# Designing a minibinder for a RelE/ParE family toxin

The target is a bacterial type II toxin-antitoxin system toxin of the RelE/ParE family.

Target sequence: MRYEVVITRSAERELKSLSVAVAQRIGDRLRALANGQHPGQARRLKGSANFRLRVGDYRVIYTVEDQSRRVTILAIGHRRDVYKDR

Starting binder: EIKIFEVYFPNGAYALIFAEDKDDEPFIMFYVSLKYEDKIKEALKKYDGYDILYLKSESGYIIVMISALSKEEFKSLKEKIIEILKAIIEEQ

This is the structural model for those sequences.
Amino acid sequence: MRYEVVITRSAERELKSLSVAVAQRIGDRLRALANGQHPGQARRLKGSANFRLRVGDYRVIYTVEDQSRRVTILAIGHRRDVYKDR
Amino acid sequence: EIKIFEVYFPNGAYALIFAEDKDDEPFIMFYVSLKYEDKIKEALKKYDGYDILYLKSESGYIIVMISALSKEEFKSLKEKIIEILKAIIEEQ
């Protein structure tokens, strides 16, 4: 285990609202981050330290703090923001 | 279909266990108060052969996710997780 993964309250709420299949796929990608692996679909967001990772129709916004070996999951949402509320 | 199994404890801990119908790969996810973090991690050490993901929540929970289970592993592990949670919470 290389990185601690922390999830914000808002991202946690979104995770709870997802179907099992989507939650599982997101979990697989977060597991890679916890192991210090950088997913191939991750992009740095312009003007911030945030990264965006795409998982199907969803996106995960996160930060990585290498000195503290911490990943913070800031947001999970549908790629069309209009449909992310459930 | 999605099956949700909720276990309520006097201290407000929850366990949500998900399974899809038939041939889908089963998946376990449960929530427990962060005050049990050390105890739950210790109790799950013998399951280190599974890919277990721990998420520390700002809401004061630890979220445990276990993927890539066969249907047989899912049934067995689900029952054992419920026993573990009861033991940890009821020892308080």

All structures and outcomes here are computed, with nothing measured in a lab.

## The target's helical face and strand

I4E+E25Y yields a binder predicted to grip the target more firmly than the starting design does. Binder position 4, in strand 1, makes no lasting contact with either side chain. At loop position 25, glutamate only grazes target Q24, whereas tyrosine rests against it, and binder S67 now reaches Q24 too. The ring's broader surface may help, though the two substitutions are not tested apart. This variant becomes the template, the design on which further substitutions are made.

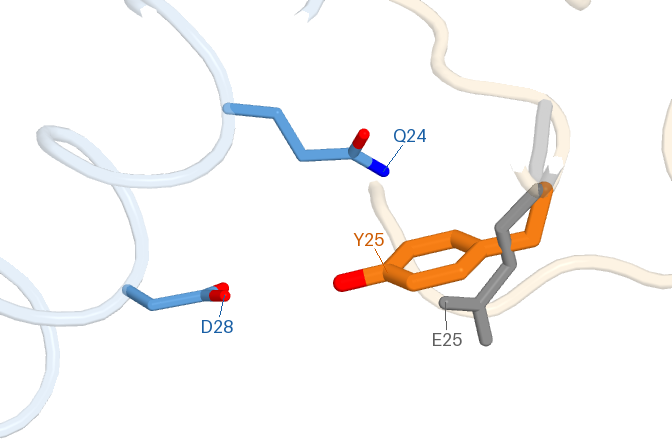
E25Y beside target Q24 and D28, with the old side chain gray, the new one orange and target residues blue. Each close-up shows one of several predicted models, with close polar atoms joined by dashes; the description keeps to bonds found in a majority of the models.

In a word or two, the prediction for L55E+S59E is far worse. In the template, L55 on strand 4 lies against target V5, I7 and L30, while S59 in the next loop hydrogen-bonds to target R9 and E12. The variant has no reliable pose, but the chemistry suggests two problems: one carboxylate faces a hydrophobic patch, and the other faces an acid. The template stays.

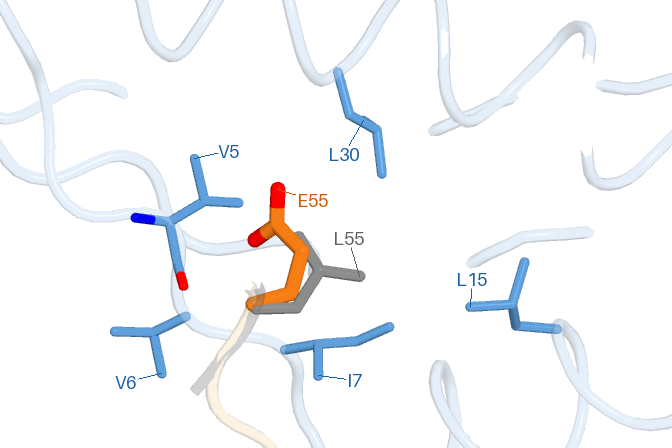
L55E laid onto the template's pose, near target V5, I7 and L30.

The Y25N+K56E+S59Q variant is expected to bind much less strongly, and is dropped. It cannot be placed with confidence, so we reason from the template. Binder K56 forms a salt bridge with target E4, and its backbone pairs with target V5 and I7. Glutamate would turn that attraction into repulsion. The variant also gives up the ring against target Q24 and the small hydroxyl at binder position 59, so the blame may be shared.

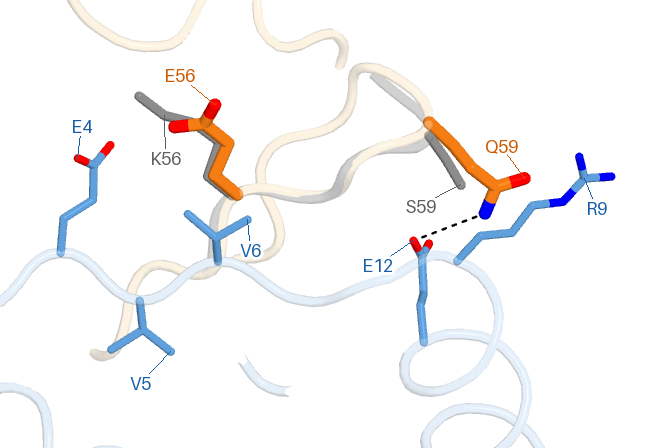
K56E and S59Q near target E4, R9 and E12.

My guess, from the prediction, is that Y25K+L55M+S67W strengthens binding. On strand 5, serine touches target Q24 and hydrogen-bonds to R31; tryptophan spreads across Q24, G27, D28 and R31. Glycine has no side chain, so target G27 plausibly leaves room for a broad ring. Binder M55 keeps hydrophobic contact with target V5 and L30. Binder K25 makes a backbone hydrogen bond with target Q24, though it sits near the like charge of R31. All three enter the template.

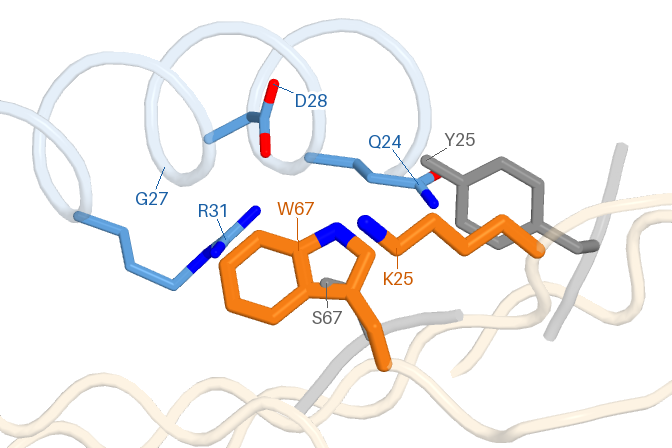
S67W and Y25K with target Q24, G27, D28 and R31.

## The turn after binder strand 4

For L16R+S57M+E58R, computed binding is weaker than the template's, and the variant is set aside. Binder position 16, in strand 2, goes from no contact to brushing target K16. M57 leans on target I7 and E12 but lacks serine's hydrogen bond to E12, and binder S59 loses its bond to E12 as well. Binder E58 pairs with the backbone of target I7, touches T8 and hydrogen-bonds to the backbone of R9; arginine makes only glancing contacts. The added nonpolar contact apparently cannot replace this hydrogen-bond network.

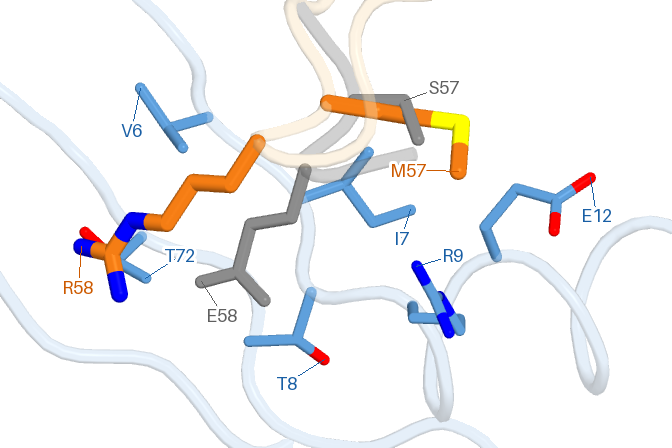
E58R and S57M near target I7, T8, R9 and E12.

L16F+K25R+E58H yields a binder predicted to hold the target about as firmly as the template, which is retained. Binder F16 stays out of contact. R25 gains a salt bridge to target D28 but remains near R31. H58 loses the bond to target R9, yet lies against V6 and T8 and preserves the backbone pairing with I7. That pairing may matter more than the glutamate side chain.

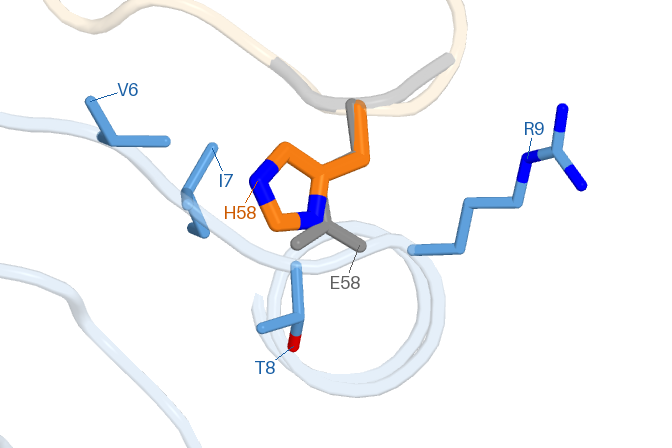
E58H beside target V6, I7, T8 and R9.

## Binder strand 4 and its neighbours

Summed up briefly, L53I+K56V is predicted to be much worse. Binder L53 fits against target G27, L30 and R31; isoleucine, which branches closer to the backbone, no longer reaches G27. V56 retains the backbone pairing but loses the salt bridge and side-chain contact with target E4. Both new residues favor strands in general, yet here each removes a specific contact. Neither is kept.

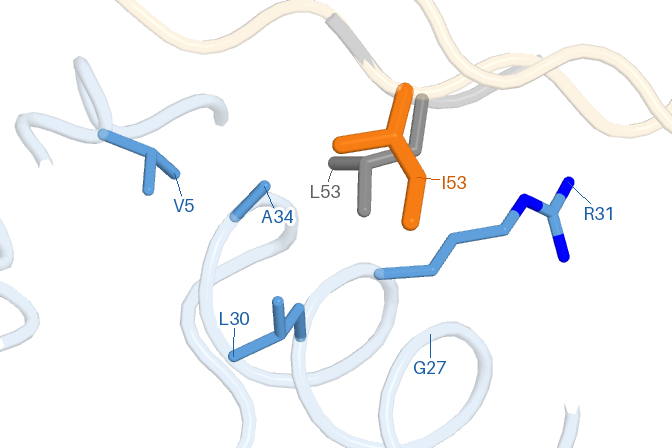
L53I near target G27, L30 and R31.

The K25N+K56M+M65L variant probably binds less strongly, going by the prediction, and is not kept. N25 preserves the backbone hydrogen bond with target Q24. M56 is about as long as lysine but uncharged, and the bridge to target E4 disappears. On strand 5, M65 contacts target L15 and G27, while the shorter leucine only skims G27. Binder D51 and L53 also lose target R31, so several small losses may add up.

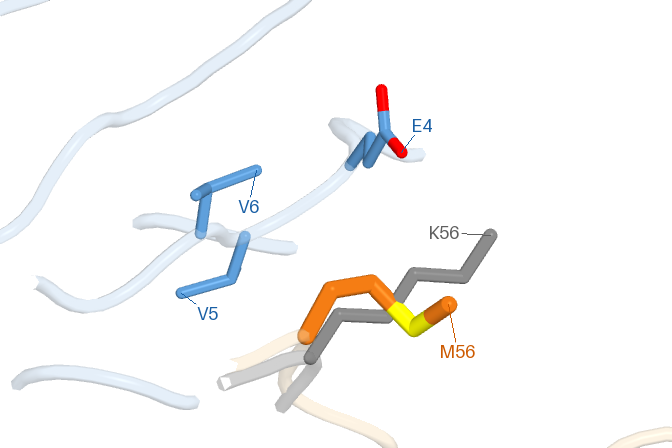
K56M beside target E4, V5 and V6.

From the prediction, I expect E20D+L53Y to weaken binding, so the template stands. On strand 2, binder E20 touches target V20 and A21 and hydrogen-bonds to the A21 backbone; the shorter aspartate keeps only V20. Y53 contacts target R31 and A34 instead of G27, L30 and R31, and binder M65 also loses G27. The ring seems too large for leucine's place.

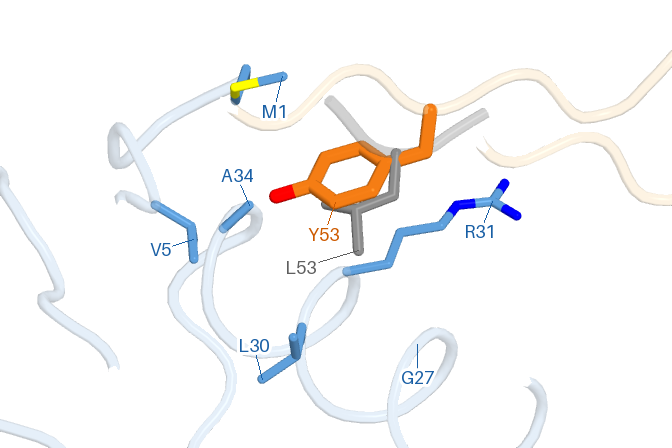
L53Y among target G27, L30, R31 and A34.

With F27Y+D51E+L53A, modelled binding falls far below the template's, and no dependable pose emerges. In the template, F27 on strand 3 covers target V20 and Q24, and D51, in a loop, rests on target R31. Adding a hydroxyl to one and lengthening the other are modest changes. Alanine at 53 would remove most of the surface meeting target G27 and L30, making it a likely but unproven cause. The variant is discarded.

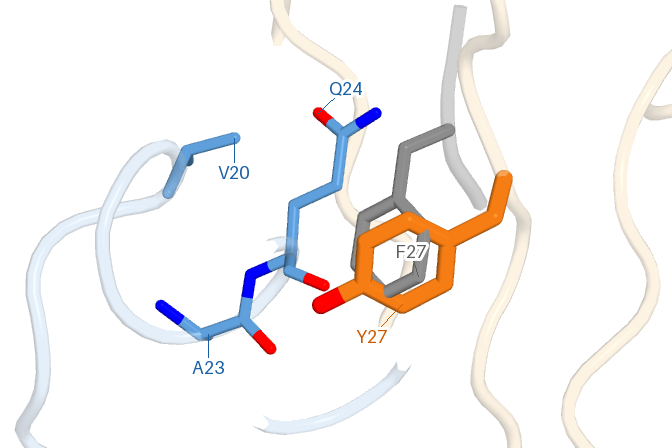
F27Y near target V20, A23 and Q24.

F18Y+L53Y+K56M yields a binder expected to grip far less firmly, and it is not carried forward. On strand 2, Y18 makes fuller contact with target V20 than phenylalanine does. However, Y53 again leaves target G27 and L30, this time for V5, R31 and A34, and M56 again lacks the bridge to target E4. These two substitutions have each appeared in a weaker variant, and their costs may compound.

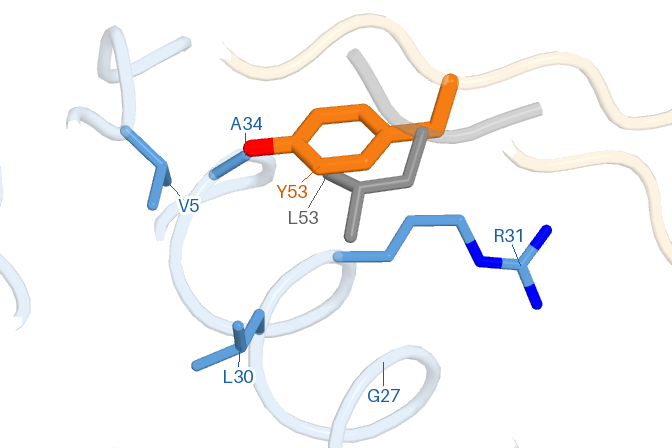
L53Y with target V5, G27, L30, R31 and A34.

My short verdict on K25S+M55W+Y61K, as computed, is far worse, leaving the template unchanged. There is no trustworthy pose to inspect. Tryptophan may be too bulky for the patch at target V5 and L30, which accepts leucine or methionine. Binder K25, near target Q24, and Y61, which brushes target E12 from strand 5, change too, so their part cannot be excluded.

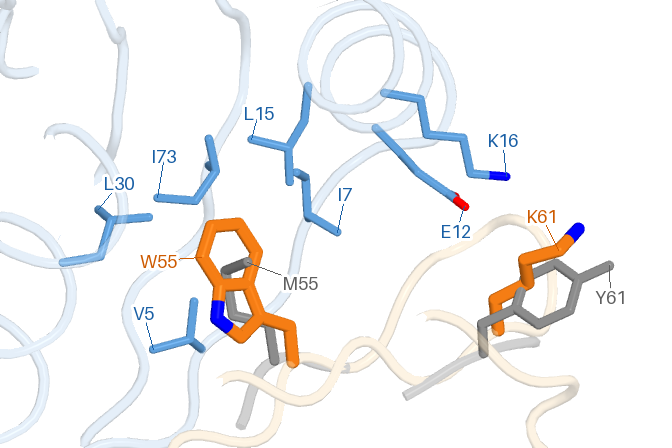
M55W and Y61K near target V5, I7, E12 and L30.

## Around target R31, E12 and V20

The Y31F+D51P+W67N variant is predicted to bind more strongly and becomes the template. Binder F31, on strand 3, keeps tyrosine's contacts with target E12 and K16, and P51 still rests on target R31. N67 only grazes the surface that tryptophan covers. Elsewhere, binder F27, M55 and I63 gain contact with target A23, I7 and E12, respectively. Proline may stiffen its loop, but the contacts do not clearly explain the gain.

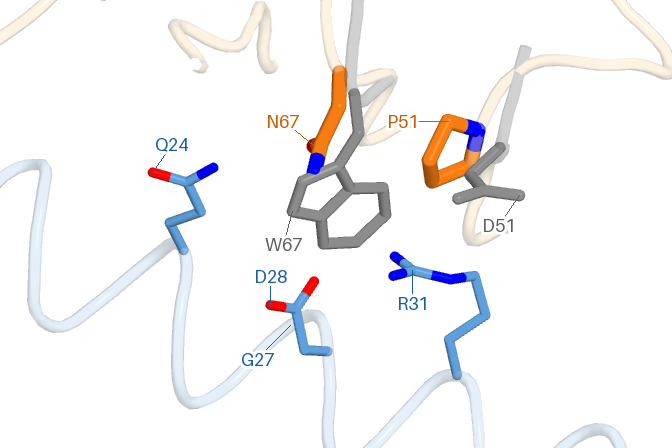
W67N and D51P near target Q24, G27, D28 and R31.

I expect from the computation that I52Q+S57E+E58S greatly weakens binding, and the template is retained. No convincing pose is found. Binder I52, on strand 4, has only marginal contact with target R31. More suggestively, glutamate at 57 replaces a hydrogen-bond donor to target E12 with a like charge. Serine at 58 could also disturb the contacts with target I7, T8 and R9.

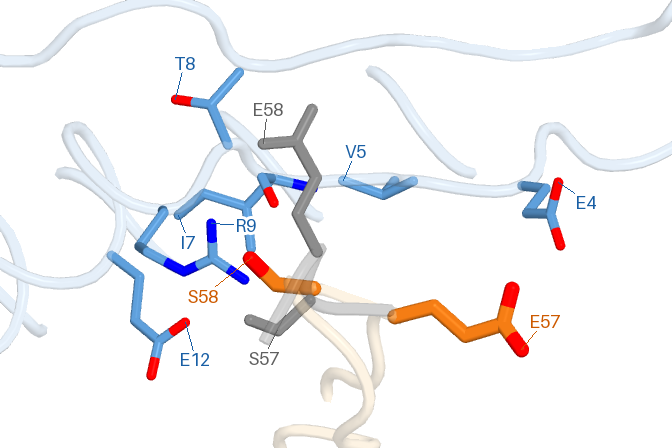
E58S and S57E laid onto the template's pose, near target I7, T8, R9 and E12.

For F27S+F31A+L53Q, predicted binding is much weaker than the template's, again without a reliable pose. Binder F27 covers target V20, A23 and Q24, F31 covers E12 and K16, and L53 meets G27, L30 and R31. Small or polar replacements would strip nonpolar surface from three parts of the interface at once. None is adopted.

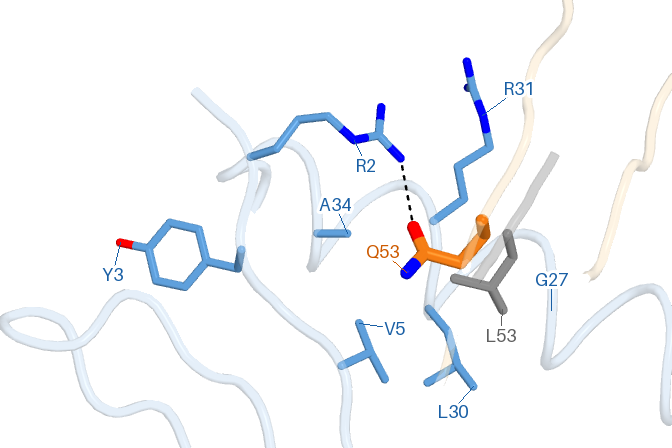
L53Q near target G27, L30, R31 and A34.

E20L+K56R+N67W yields a binder predicted to grip more firmly, and it becomes the template. Binder E20 has no stable contact in the preceding template, whereas leucine settles against target V20 and Q24, and binder E4 now touches V20 too. R56 preserves both the salt bridge to target E4 and the backbone pairing. W67 again covers target Q24, G27 and D28. Since tryptophan leaves in one improved variant and returns in another, its own contribution is uncertain.

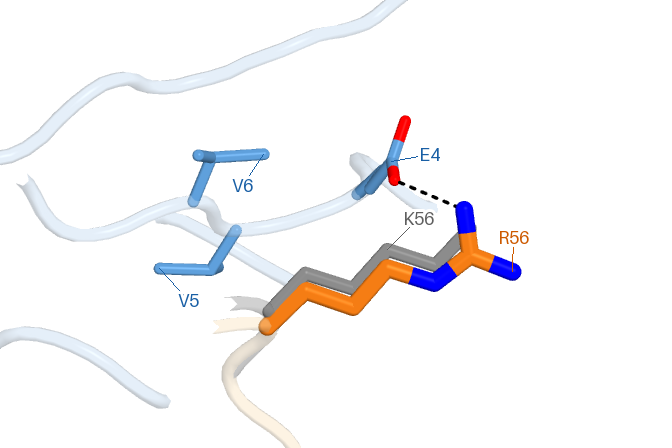
K56R beside target E4, V5 and V6.

In a word, the prediction for E6K+E58F+F74Y is neutral, so the template stays. Binder positions 6, in strand 1, and 74, in helix 2, make no lasting target contact before or after. Like histidine earlier, F58 gives up the bond to target R9, lies against V6 and T8, and keeps the backbone pairing with I7.

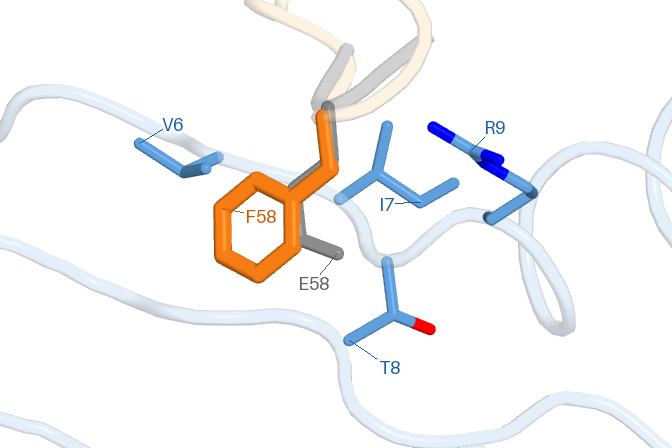
E58F beside target V6, I7, T8 and R9.

## What this target wants from a binder

The best design is the template reached with E20L+K56R+N67W. It has a confidently modelled interface and is predicted to bind far better than the start, from which it differs by I4E+E20L+E25K+Y31F+D51P+L55M+K56R+S67W.

Final binder: EIKEFEVYFPNGAYALIFALDKDDKPFIMFFVSLKYEDKIKEALKKYDGYPILYMRSESGYIIVMIWALSKEEFKSLKEKIIEILKAIIEEQ

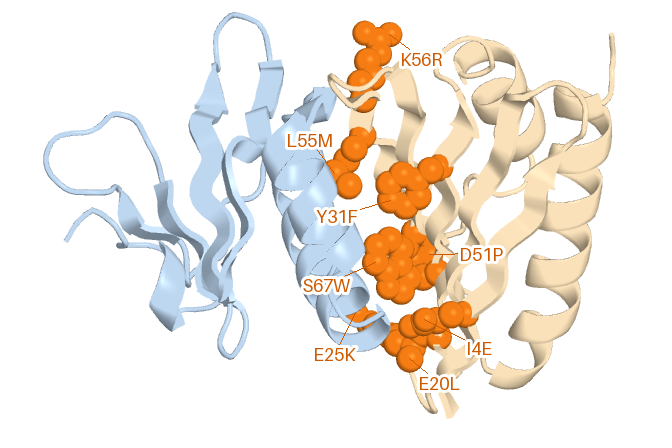
The final complex, with the target pale blue, the binder pale orange and side chains that differ from the start as orange spheres.

Because every variant combines substitutions, preferences at single positions are inferences. The predictions favor a binder whose strand 4 and following turn pair with the backbone of target V5 and I7. Along that stretch, they favor leucine at 53 against target G27, L30 and R31, leucine or methionine at 55 near V5, and lysine or arginine at 56 opposite E4. Serines at 57 and 59 supply hydrogen bonds to target E12. Position 58 tolerates glutamate, histidine or phenylalanine, all of which keep the backbone pairing.

Across the target's helical face, the predictions favor nonpolar cover: binder L20 and F27 over V20 and Q24, an aromatic ring at 31 over E12 and K16, and M65 against L15 and G27. Tryptophan at 67 fits over target Q24, G27 and D28 but does not appear essential, and position 25 accepts several side chains.

The predictions argue against replacing L53, putting charge or a bulky ring at 55, removing the positive charge at 56, placing acids at 57 or 59 beside target E12, and shrinking the rings at 27 and 31.